Researcher: The target is a bacterial aspartate kinase: MKEVKSMEDVLVRGIALSKNQAKISIDGVPDVPGTAAKIFTALAKENINIDLIVQGAPDAEGKSEITFTVSRDEADKAVEIMEKVKEELGAKRVTCDKEVAKVSIVGVGMRTHPGVAARMFSALAKENINIELISTSEILISCLVREKEGEKAVKILHKEFELEKE

The starting nanobody, with both chains numbered sequentially, is: QVQLQESGGGLVEAGGSLRLSCLGSGLSSSFEFVGWFRQAPGKEREFVASINSGGGYTNYADSVKGRFTISRDNAKNTVYLQMSSLKPEDTAVYYCAGLTSSIREVWGQGTQVTVSS

Predicted starting complex, target first:
């Protein structure tokens, strides 16, 4: 029986898993104003929602990599769009990885309570689950993991945060 | 376009009941998680209740346990919040938020609930 309730336990209200994910990267993009806008405007024109956006630091030539996720159902269309954008920008390569899953904890105050994220990441690391991308919002802390690790991650997080069924 | 729309808010006397509805619409309108949140003037938004896609996992804030019940009708893409034994402190704008199948959060516009003493 647990006698002491952690503040992070009070904030976490659920765990979500989605295998409907694809990770798309475009490498060798110019690191100048307007590059990200061009990429994401092109996807938005086709009504493709994107998530989990990360841009790497520029290399010696001022080129960087932008990585984001889309739904797996939209991945092929997104890649087609990104191949055209690649040619327009003079970028090197577009890659698509569909072997990923998004695992999220849901609650309130996620962005302002770093202890929740630390507990989430520590619990996953203890079980050797690698985290590839991280994003937060008002109600979500989300991680991208290997698809095969998705259900295991959910089980670990349910245990860590002691979620109840009613 | 994926959207959520709340309904059912209004003015009610203390001790009364209301049922809020959260209707999902759009191409991929089956939400993996739906939660109710509320915000009173000058206060931070707080969690009220949540339900998963299968309906088997519900969660409630301590302040509403035993008084509020969350449920869902997947055929209608609707989540309900049955509120009973309402108190003046339940007065707030109530928002539903859902997660798409790709875990993208979607928020409704909110519905006002006012509980008079």
């Amino acid at each position: 029986m647990k006698e002491v309730k952690s503040m992070e336990d009070v904030l976490v209200r659920g765990i979500a898993l989605s295998k409907n994910q694809a990770k798309i990267s475009i490498d060798g993009v110019p690191d100048v104003p307007g590059t990200a806008a061009k990429i994401f405007t092109a996807l938005a024109k086709e009504n493709i929602n994107i998530d989990l956006i990360v841009q790497g630091a520029p290399d010696a030539e001022g080129k960087s990599e932008i990585t984001f996720t889309v739904s797996r159902d939209e991945a092929d269309k997104a890649v087609e769009i990104m191949e055209k954008v690649k040619e327009e920008l003079g970028a090197k390569r577009v890659t698509c990885d569909k072997e990923v899953a998004k695992v999220s904890i849901v609650g309130v105050g996620m962005r302002t309570h770093p202890g929740v994220a630390a507990r989430m990441f520590s619990a996953l690391a203890k079980e050797n689950i690698n985290i590839e991308l991280i994003s937060t919002s008002e109600i979500l802390i989300s991680c991208l993991v290997r698809e095969k690790e998705g259900e295991k991650a959910v089980k670990i997080l349910h245990k860590e945060f002691e979620l109840e069924k009613e | 376009q994926v959207q959520l729309q709340e309904s059912g808010g209004g003015l009610v006397e203390a001790g009364g009941s209301l049922r809020l509805s959260c209707l999902g619409s759009g191409l991929s309108s089956s939400f993996e998680f739906v939660g109710w949140f509320r915000q009173a003037p000058g206060k931070e938004r707080e969690f009220v209740a949540s339900i998963n896609s299968g309906g088997g996992y519900t969660n409630y804030a301590d302040s509403v346990k035993g008084r509020f019940t969350i449920s869902r009708d997947n055929a209608k893409n609707t989540v309900y919040l049955q509120m009973s034994s309402l108190k003046p402190e339940d007065t707030a704008v109530y928002y539903c938020a859902g997660l798409t199948s790709s875990i993208r959060e979607v928020w409704g516009q909110g519905t006002q609930v006012t509980v008079s003493s």

Modeller: Every structure and every effect on binding here is a computed prediction, not a measurement.

Researcher: What does T58S do in the binder's CDR2?

Modeller: Computed binding is essentially unchanged, so the baseline stays. Neither threonine nor serine keeps a steady hold on the target, so the lost methyl group seems unimportant, although binder Tyr57 now reaches target Glu166.

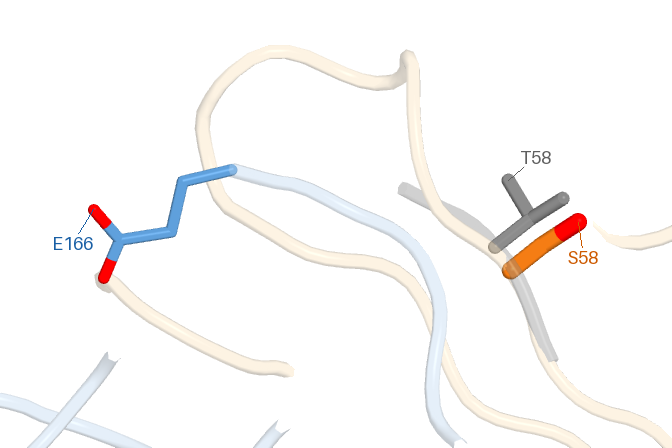
T58S near target Glu166, with the old side chain gray, the new one orange and target residues blue. Only one of the repeated predictions is pictured each time, with dashes for its possible hydrogen bonds; the text counts only contacts that most of the models share.

Researcher: And S101N, in CDR3?

Modeller: It is predicted to improve binding and becomes the baseline. Asparagine keeps serine's backbone hydrogen bond to target Ser18, while binder Arg104 slips off target Asn49. The contacts don't explain the gain.

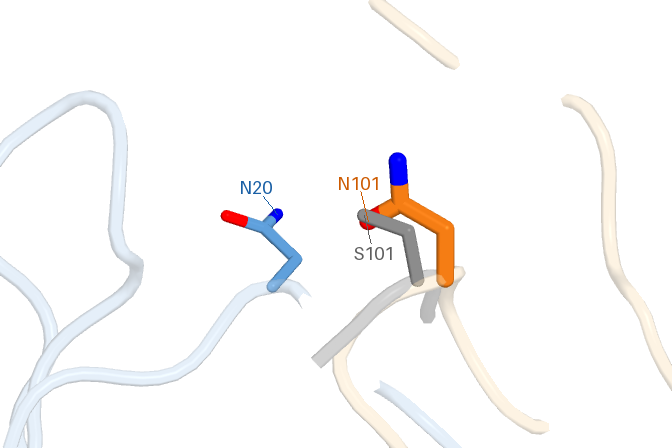
S101N beside target Asn20.

Researcher: What about I103G/R104L, further along CDR3?

Modeller: Computed binding goes up, and both mutations carry forward. Ile103 lay against the target's Ala16, Leu17, Ser18, Lys102, Ser104 and Leu140; glycine keeps only the backbone hydrogen bond to Lys102. Leucine, like the arginine before it, just grazes target Asn49.

The binder shifts: its Thr100 takes over the bond to target Ser18, and its Asn101 pairs backbones with target Lys19. Removing the bulky isoleucine may let the loop settle along that stretch, but neither mutation can be credited alone.

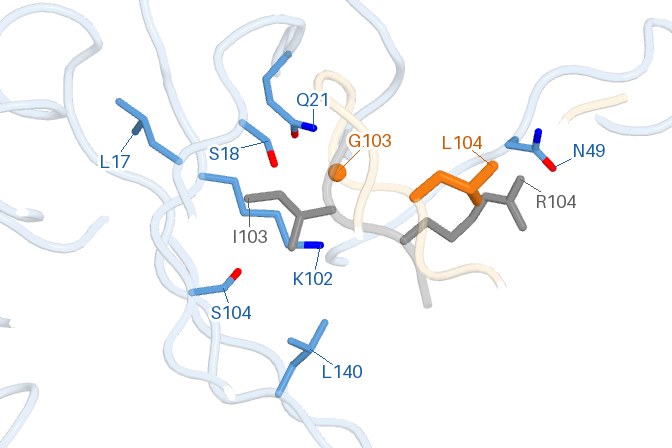
I103G/R104L among target Leu17, Ser18, Gln21, Asn49, Lys102, Ser104 and Leu140.

Researcher: How does E105D fare, also in CDR3?

Modeller: It scores far below the baseline, with no reliable placement on the target. Glu105 hydrogen-bonds to target Ser137 and rests against Ile139 and Leu140. Aspartate has the same charge but is one carbon shorter, which suggests that reach matters here.

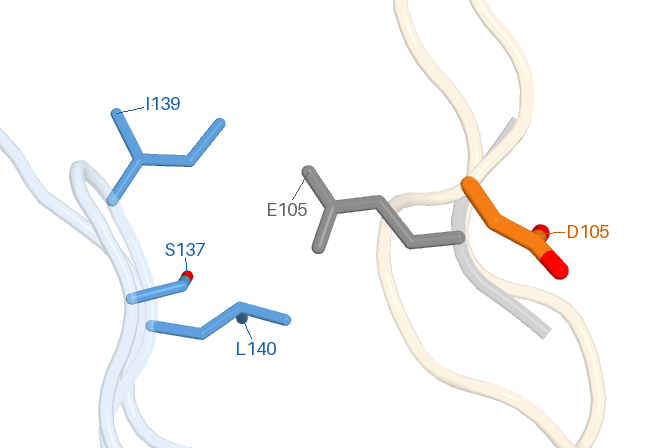
E105D with target Ser137, Ile139 and Leu140.

Researcher: What happens with S102Q in the same loop?

Modeller: Computed binding drops sharply. Glutamine retains serine's backbone bond to target Gln21 and its contact with Ser71, but leaves Asn20. Binder Thr100 and Asn101 also lose their backbone bonds to target Ser18, Lys19 and Asn20, so the flexible side chain may be unsettling its neighbours.

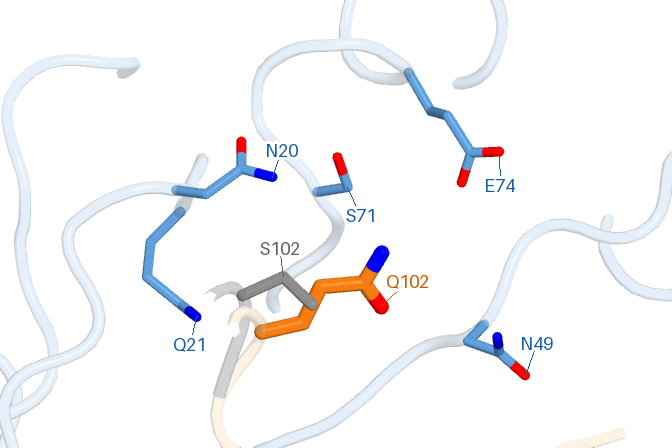
S102Q near target Asn20, Gln21, Asn49, Ser71 and Glu74.

Researcher: And the CDR3 pair L99M/G103A?

Modeller: That ranks much lower, and the model cannot place it with confidence. Leu99 sat against target Leu140, and Gly103 bonded through its backbone to target Lys102. Methionine could fit less snugly, or alanine's methyl could crowd the repositioned loop; the two effects can't be separated.

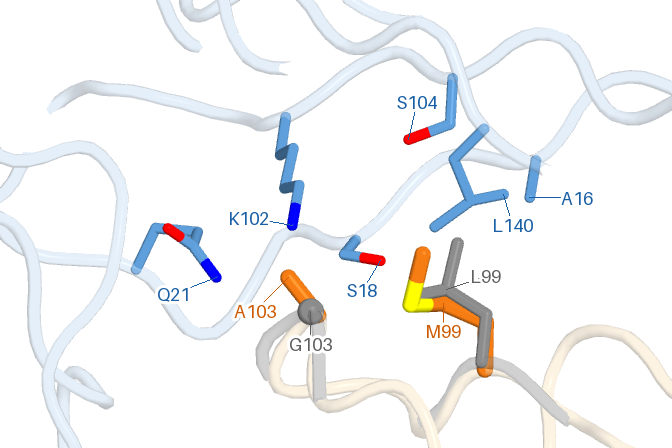
L99M/G103A overlaid on the baseline pose, with target Ala16, Ser18, Gln21, Lys102, Ser104 and Leu140.

Researcher: What about F33L/G103D, spanning CDR1 and CDR3?

Modeller: It is predicted to impair binding severely, leaving no dependable pose. Leucine offers less surface than the Phe33 ring that covered target Val106. Aspartate might seem to suit target Lys102, but the existing bond there uses glycine's backbone, and a charged side chain may lack room.

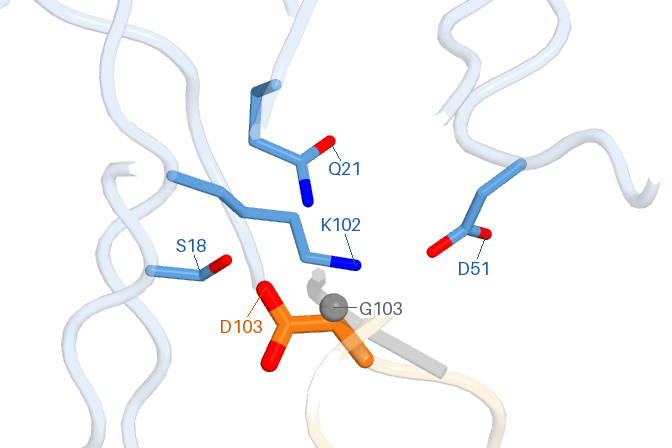
G103D near target Ser18, Gln21, Asp51 and Lys102.

Researcher: How about L99D/N101R, both in CDR3?

Modeller: This mutant falls far below the baseline and finds no convincing position. Aspartate would put a charge against hydrophobic target Leu140, which is usually costly. Arginine could also disturb the backbone pairing that Asn101 made with target Lys19 and Asn20.

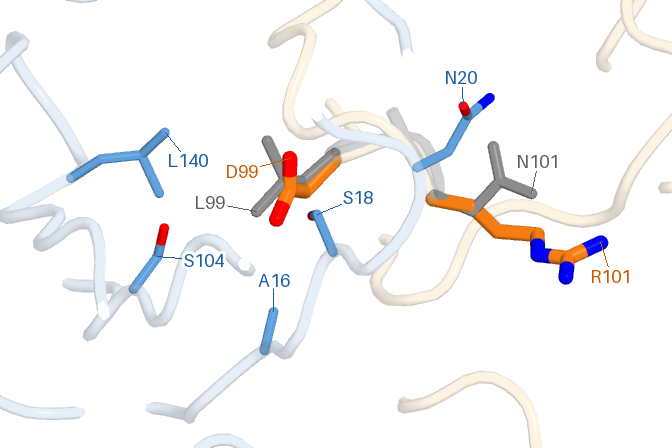
L99D/N101R overlaid on the baseline pose, with target Ala16, Ser18, Asn20, Ser104 and Leu140.

Researcher: And T100R/N101S, side by side in that loop?

Modeller: Computed binding goes down steeply, and the docking is uncertain. The two original residues supplied the backbone bonds to target Ser18, Lys19 and Asn20. A long, charged arginine might not fit where compact threonine did, though this pair doesn't isolate it.

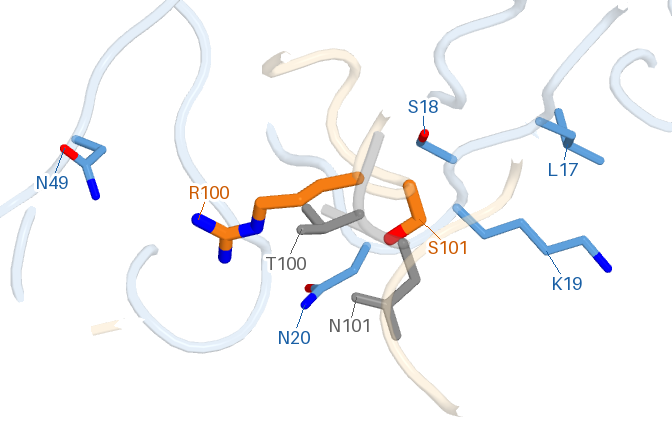
T100R/N101S overlaid on the baseline pose, with target Leu17, Ser18, Lys19, Asn20 and Asn49.

Researcher: What does F33L/G103F do across CDR1 and CDR3?

Modeller: It ranks far lower, without a trustworthy pose. The binder again gives up its ring on target Val106, while adding a large one where glycine bonded to target Lys102. Crowding is plausible, but F33L could account for both this result and the aspartate version's.

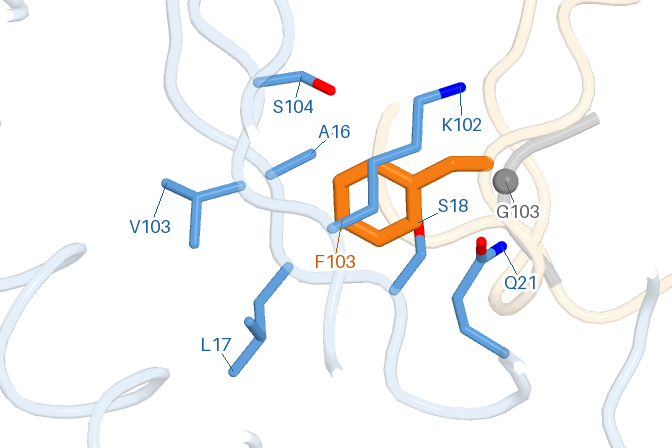
G103F overlaid on the baseline pose, with target Ala16, Leu17, Ser18, Gln21, Lys102, Val103 and Ser104.

Researcher: What about N101S/S102Y in CDR3?

Modeller: It scores above the baseline and replaces it. Ser101 preserves the backbone pairing with target Lys19 and Asn20, and adds packing and another hydrogen bond to Asn20. Tyr102 lies against target Asn20 and Ser71, as serine did, but gives up the backbone bond to Gln21.

A small hydroxyl side chain and a flat, polar-tipped ring plausibly suit this polar patch, though either could drive the gain. Serine's success here also points toward arginine as the problem in T100R/N101S.

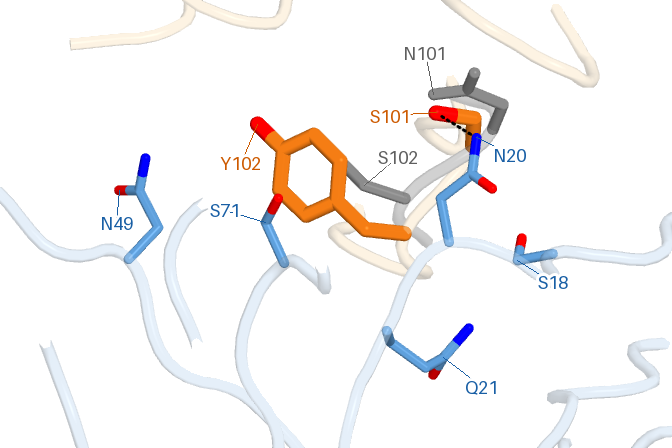
N101S/S102Y with target Ser18, Asn20, Gln21, Asn49 and Ser71.

Researcher: And S50W/T100H, in CDR2 and CDR3?

Modeller: Predicted binding is much weaker. Ser50 hydrogen-bonded to the backbone of target Arg13, whereas tryptophan merely leans on that residue. Histidine only brushes target Ser18, where Thr100 had a backbone bond, and binder Ser101 loses its backbone pairing. New bonds from binder Tyr102 to target Gln21 and Asp73 apparently don't compensate.

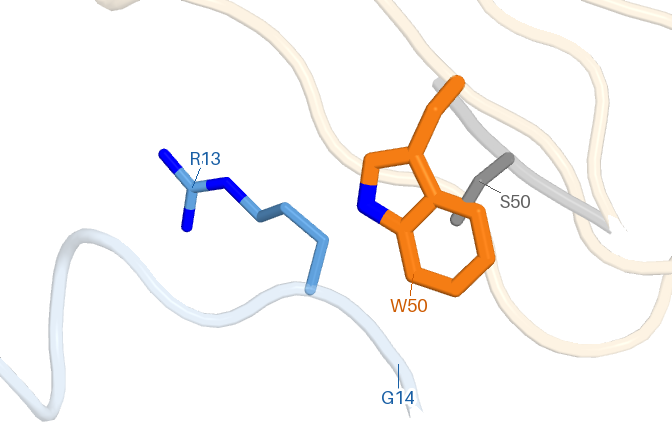
S50W beside target Arg13 and Gly14.

Researcher: How does E32F/G103L do, in CDR1 and CDR3?

Modeller: It lands far below the baseline, with no credible placement. Glu32 hardly touched target Leu17 and Ser18, so it had little direct contact to lose. Leucine may obstruct the loop where Gly103 bonded to target Lys102. Every replacement of that glycine so far ranks much lower, but always with a second mutation.

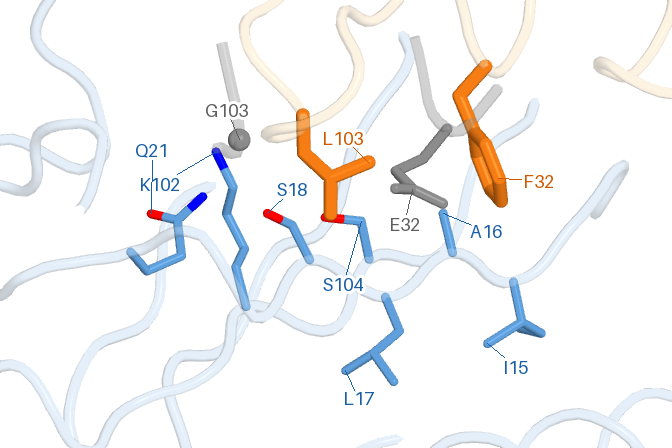
E32F/G103L overlaid on the baseline pose, with target Ile15, Ala16, Leu17, Ser18, Gln21, Lys102 and Ser104.

Researcher: What happens with N59Y/Y102F, in CDR2 and CDR3?

Modeller: Computed binding falls heavily. Tyr59 still touches target Arg13 and reaches Leu163 and Glu164, but lacks asparagine's hydrogen bond to the Arg13 backbone. Phe102 leaves target Asn20, bonds to Gln21 through its backbone, and spreads over Asn49 to Asp51 and Thr69 to Ser71. The binder shifts, and its Thr100 and Ser101 lose their backbone bonds, which may outweigh the wider packing.

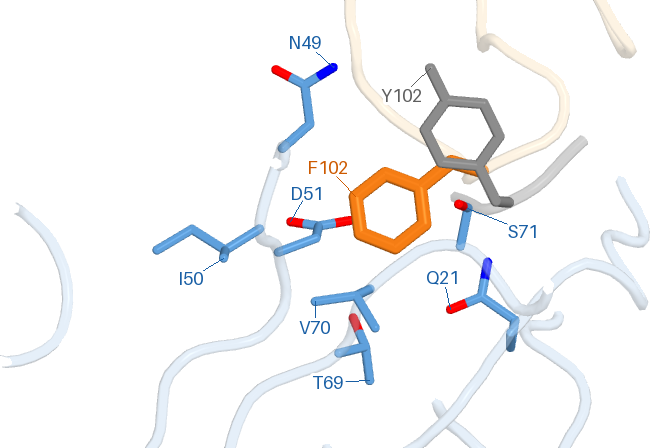
Y102F among target Gln21, Asn49, Ile50, Asp51, Thr69, Val70 and Ser71.

Researcher: And G56F/Y102F, in those same loops?

Modeller: It ranks lower, by a clear but smaller margin. Gly56 skimmed target Glu166, and phenylalanine there finds no lasting contact. Phe102 moves to the same patch as before, and the same backbone bonds vanish, although binder Ser101 gains one to target Ser18. The repeat suggests that tyrosine's hydroxyl helps keep the ring, and so the loop, in place.

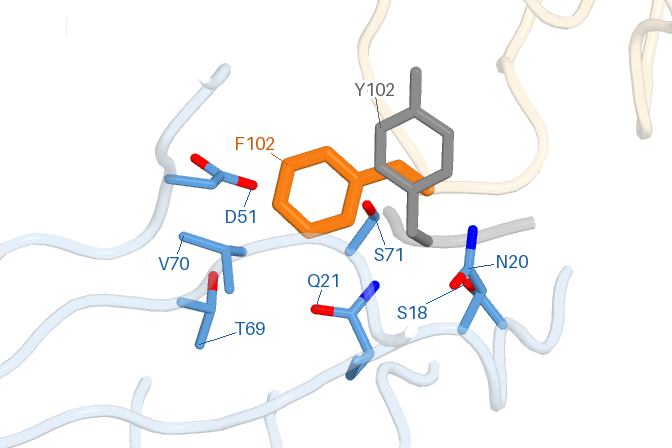
Y102F with target Ser18, Asn20, Gln21, Asp51, Thr69, Val70 and Ser71.

Researcher: What about S101R/E105I in CDR3?

Modeller: It is predicted to impair binding greatly, and no pose is well supported. Isoleucine might suit target Ile139 and Leu140, but its side chain cannot make glutamate's hydrogen bond to Ser137. Arginine also replaces the small serine fitted against target Asn20, so both sites may suffer.

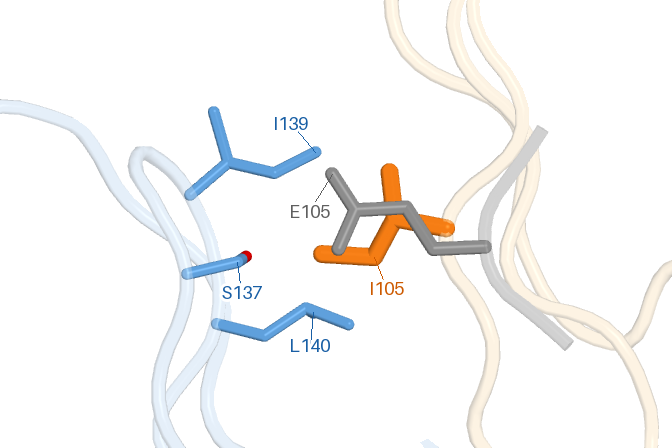
E105I overlaid on the baseline pose, with target Ser137, Ile139 and Leu140.

Researcher: How does F33Y/A97L fare, in CDR1 and CDR3?

Modeller: Computed binding goes down a long way. Tyr33 keeps target Val106 and adds Gly14, while Leu97 presses on target Ile139, which alanine scarcely reached. However, the binder's framework Phe37 loses Ile139, its Arg45 loses a salt bridge to target Glu138, and its Asn59 loses the bond to target Arg13. The added bulk may prop the surfaces apart.

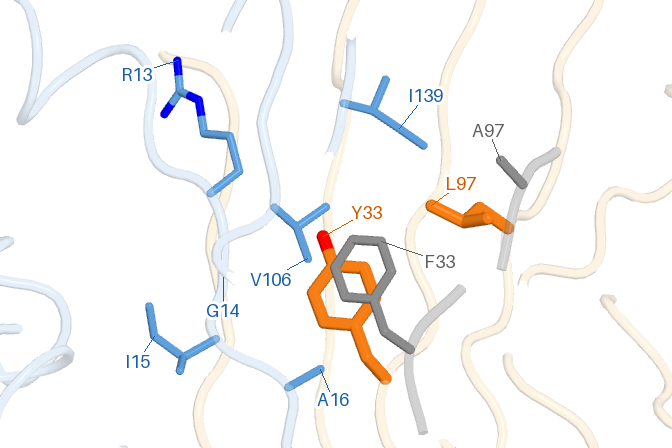
F33Y/A97L with target Arg13, Gly14, Ile15, Ala16, Val106 and Ile139.

Researcher: And Y57T/N59D in CDR2?

Modeller: That scores far below the baseline, with its placement unresolved. Threonine removes the ring that rested on target Glu166. Aspartate could attract target Arg13, but it lacks the amide donor that Asn59 probably uses to bond to that residue's backbone.

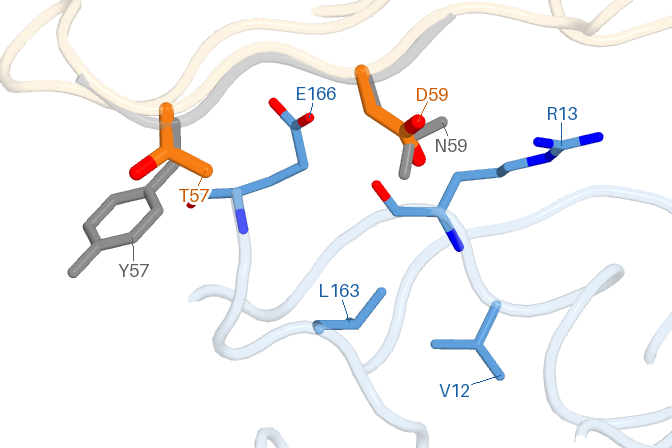
Y57T/N59D overlaid on the baseline pose, with target Val12, Arg13, Leu163 and Glu166.

Researcher: Which design comes out best overall?

Modeller: The one carrying S102Y/I103G/R104L, with position 101 back at serine. It ranks far above the start, and its predicted interface is moderately confident.

Its sequence is: QVQLQESGGGLVEAGGSLRLSCLGSGLSSSFEFVGWFRQAPGKEREFVASINSGGGYTNYADSVKGRFTISRDNAKNTVYLQMSSLKPEDTAVYYCAGLTSYGLEVWGQGTQVTVSS

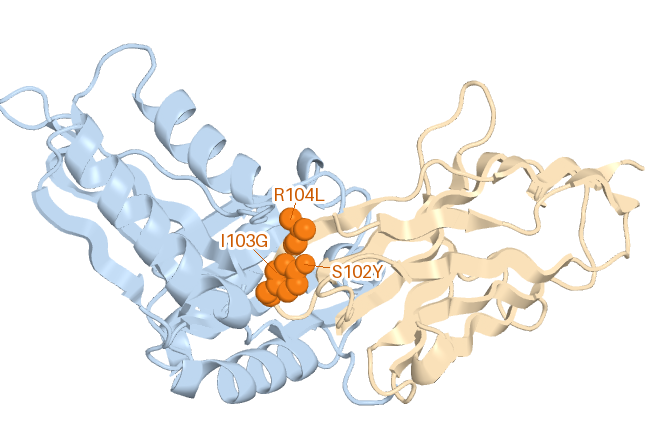
The final complex, with the target pale blue, the binder pale orange and side chains that differ from the start as orange spheres.

Researcher: What does this target want from a binder?

Modeller: The predictions favor a CDR3 whose backbone bonds to target Ser18, Lys19, Asn20 and Lys102. On the binder, that goes with compact Thr100, a small polar residue at 101, tyrosine at 102 and glycine at 103. Position 105 appears to need glutamate's reach to target Ser137.

They also favor hydrophobic cover: binder Phe33 on target Val106, Leu99 on Leu140, and framework Phe37 and Trp107 on Ile139. Around this, binder Arg45 pairs with target Glu138, Tyr57 rests on Glu166, and Phe47 lies against Arg13, whose backbone bonds to the small polar Ser50 and Asn59.

Avoid shortening binder Glu105, putting glutamine or phenylalanine at 102, adding charge at 99, using arginine at 100 or 101, or adding bulk at 50, 97 or 103. Only the aspartate at 105 and the glutamine at 102 are isolated by single mutations, so the other warnings are less certain. In these predictions, extra packing tends not to pay when it displaces backbone hydrogen bonds.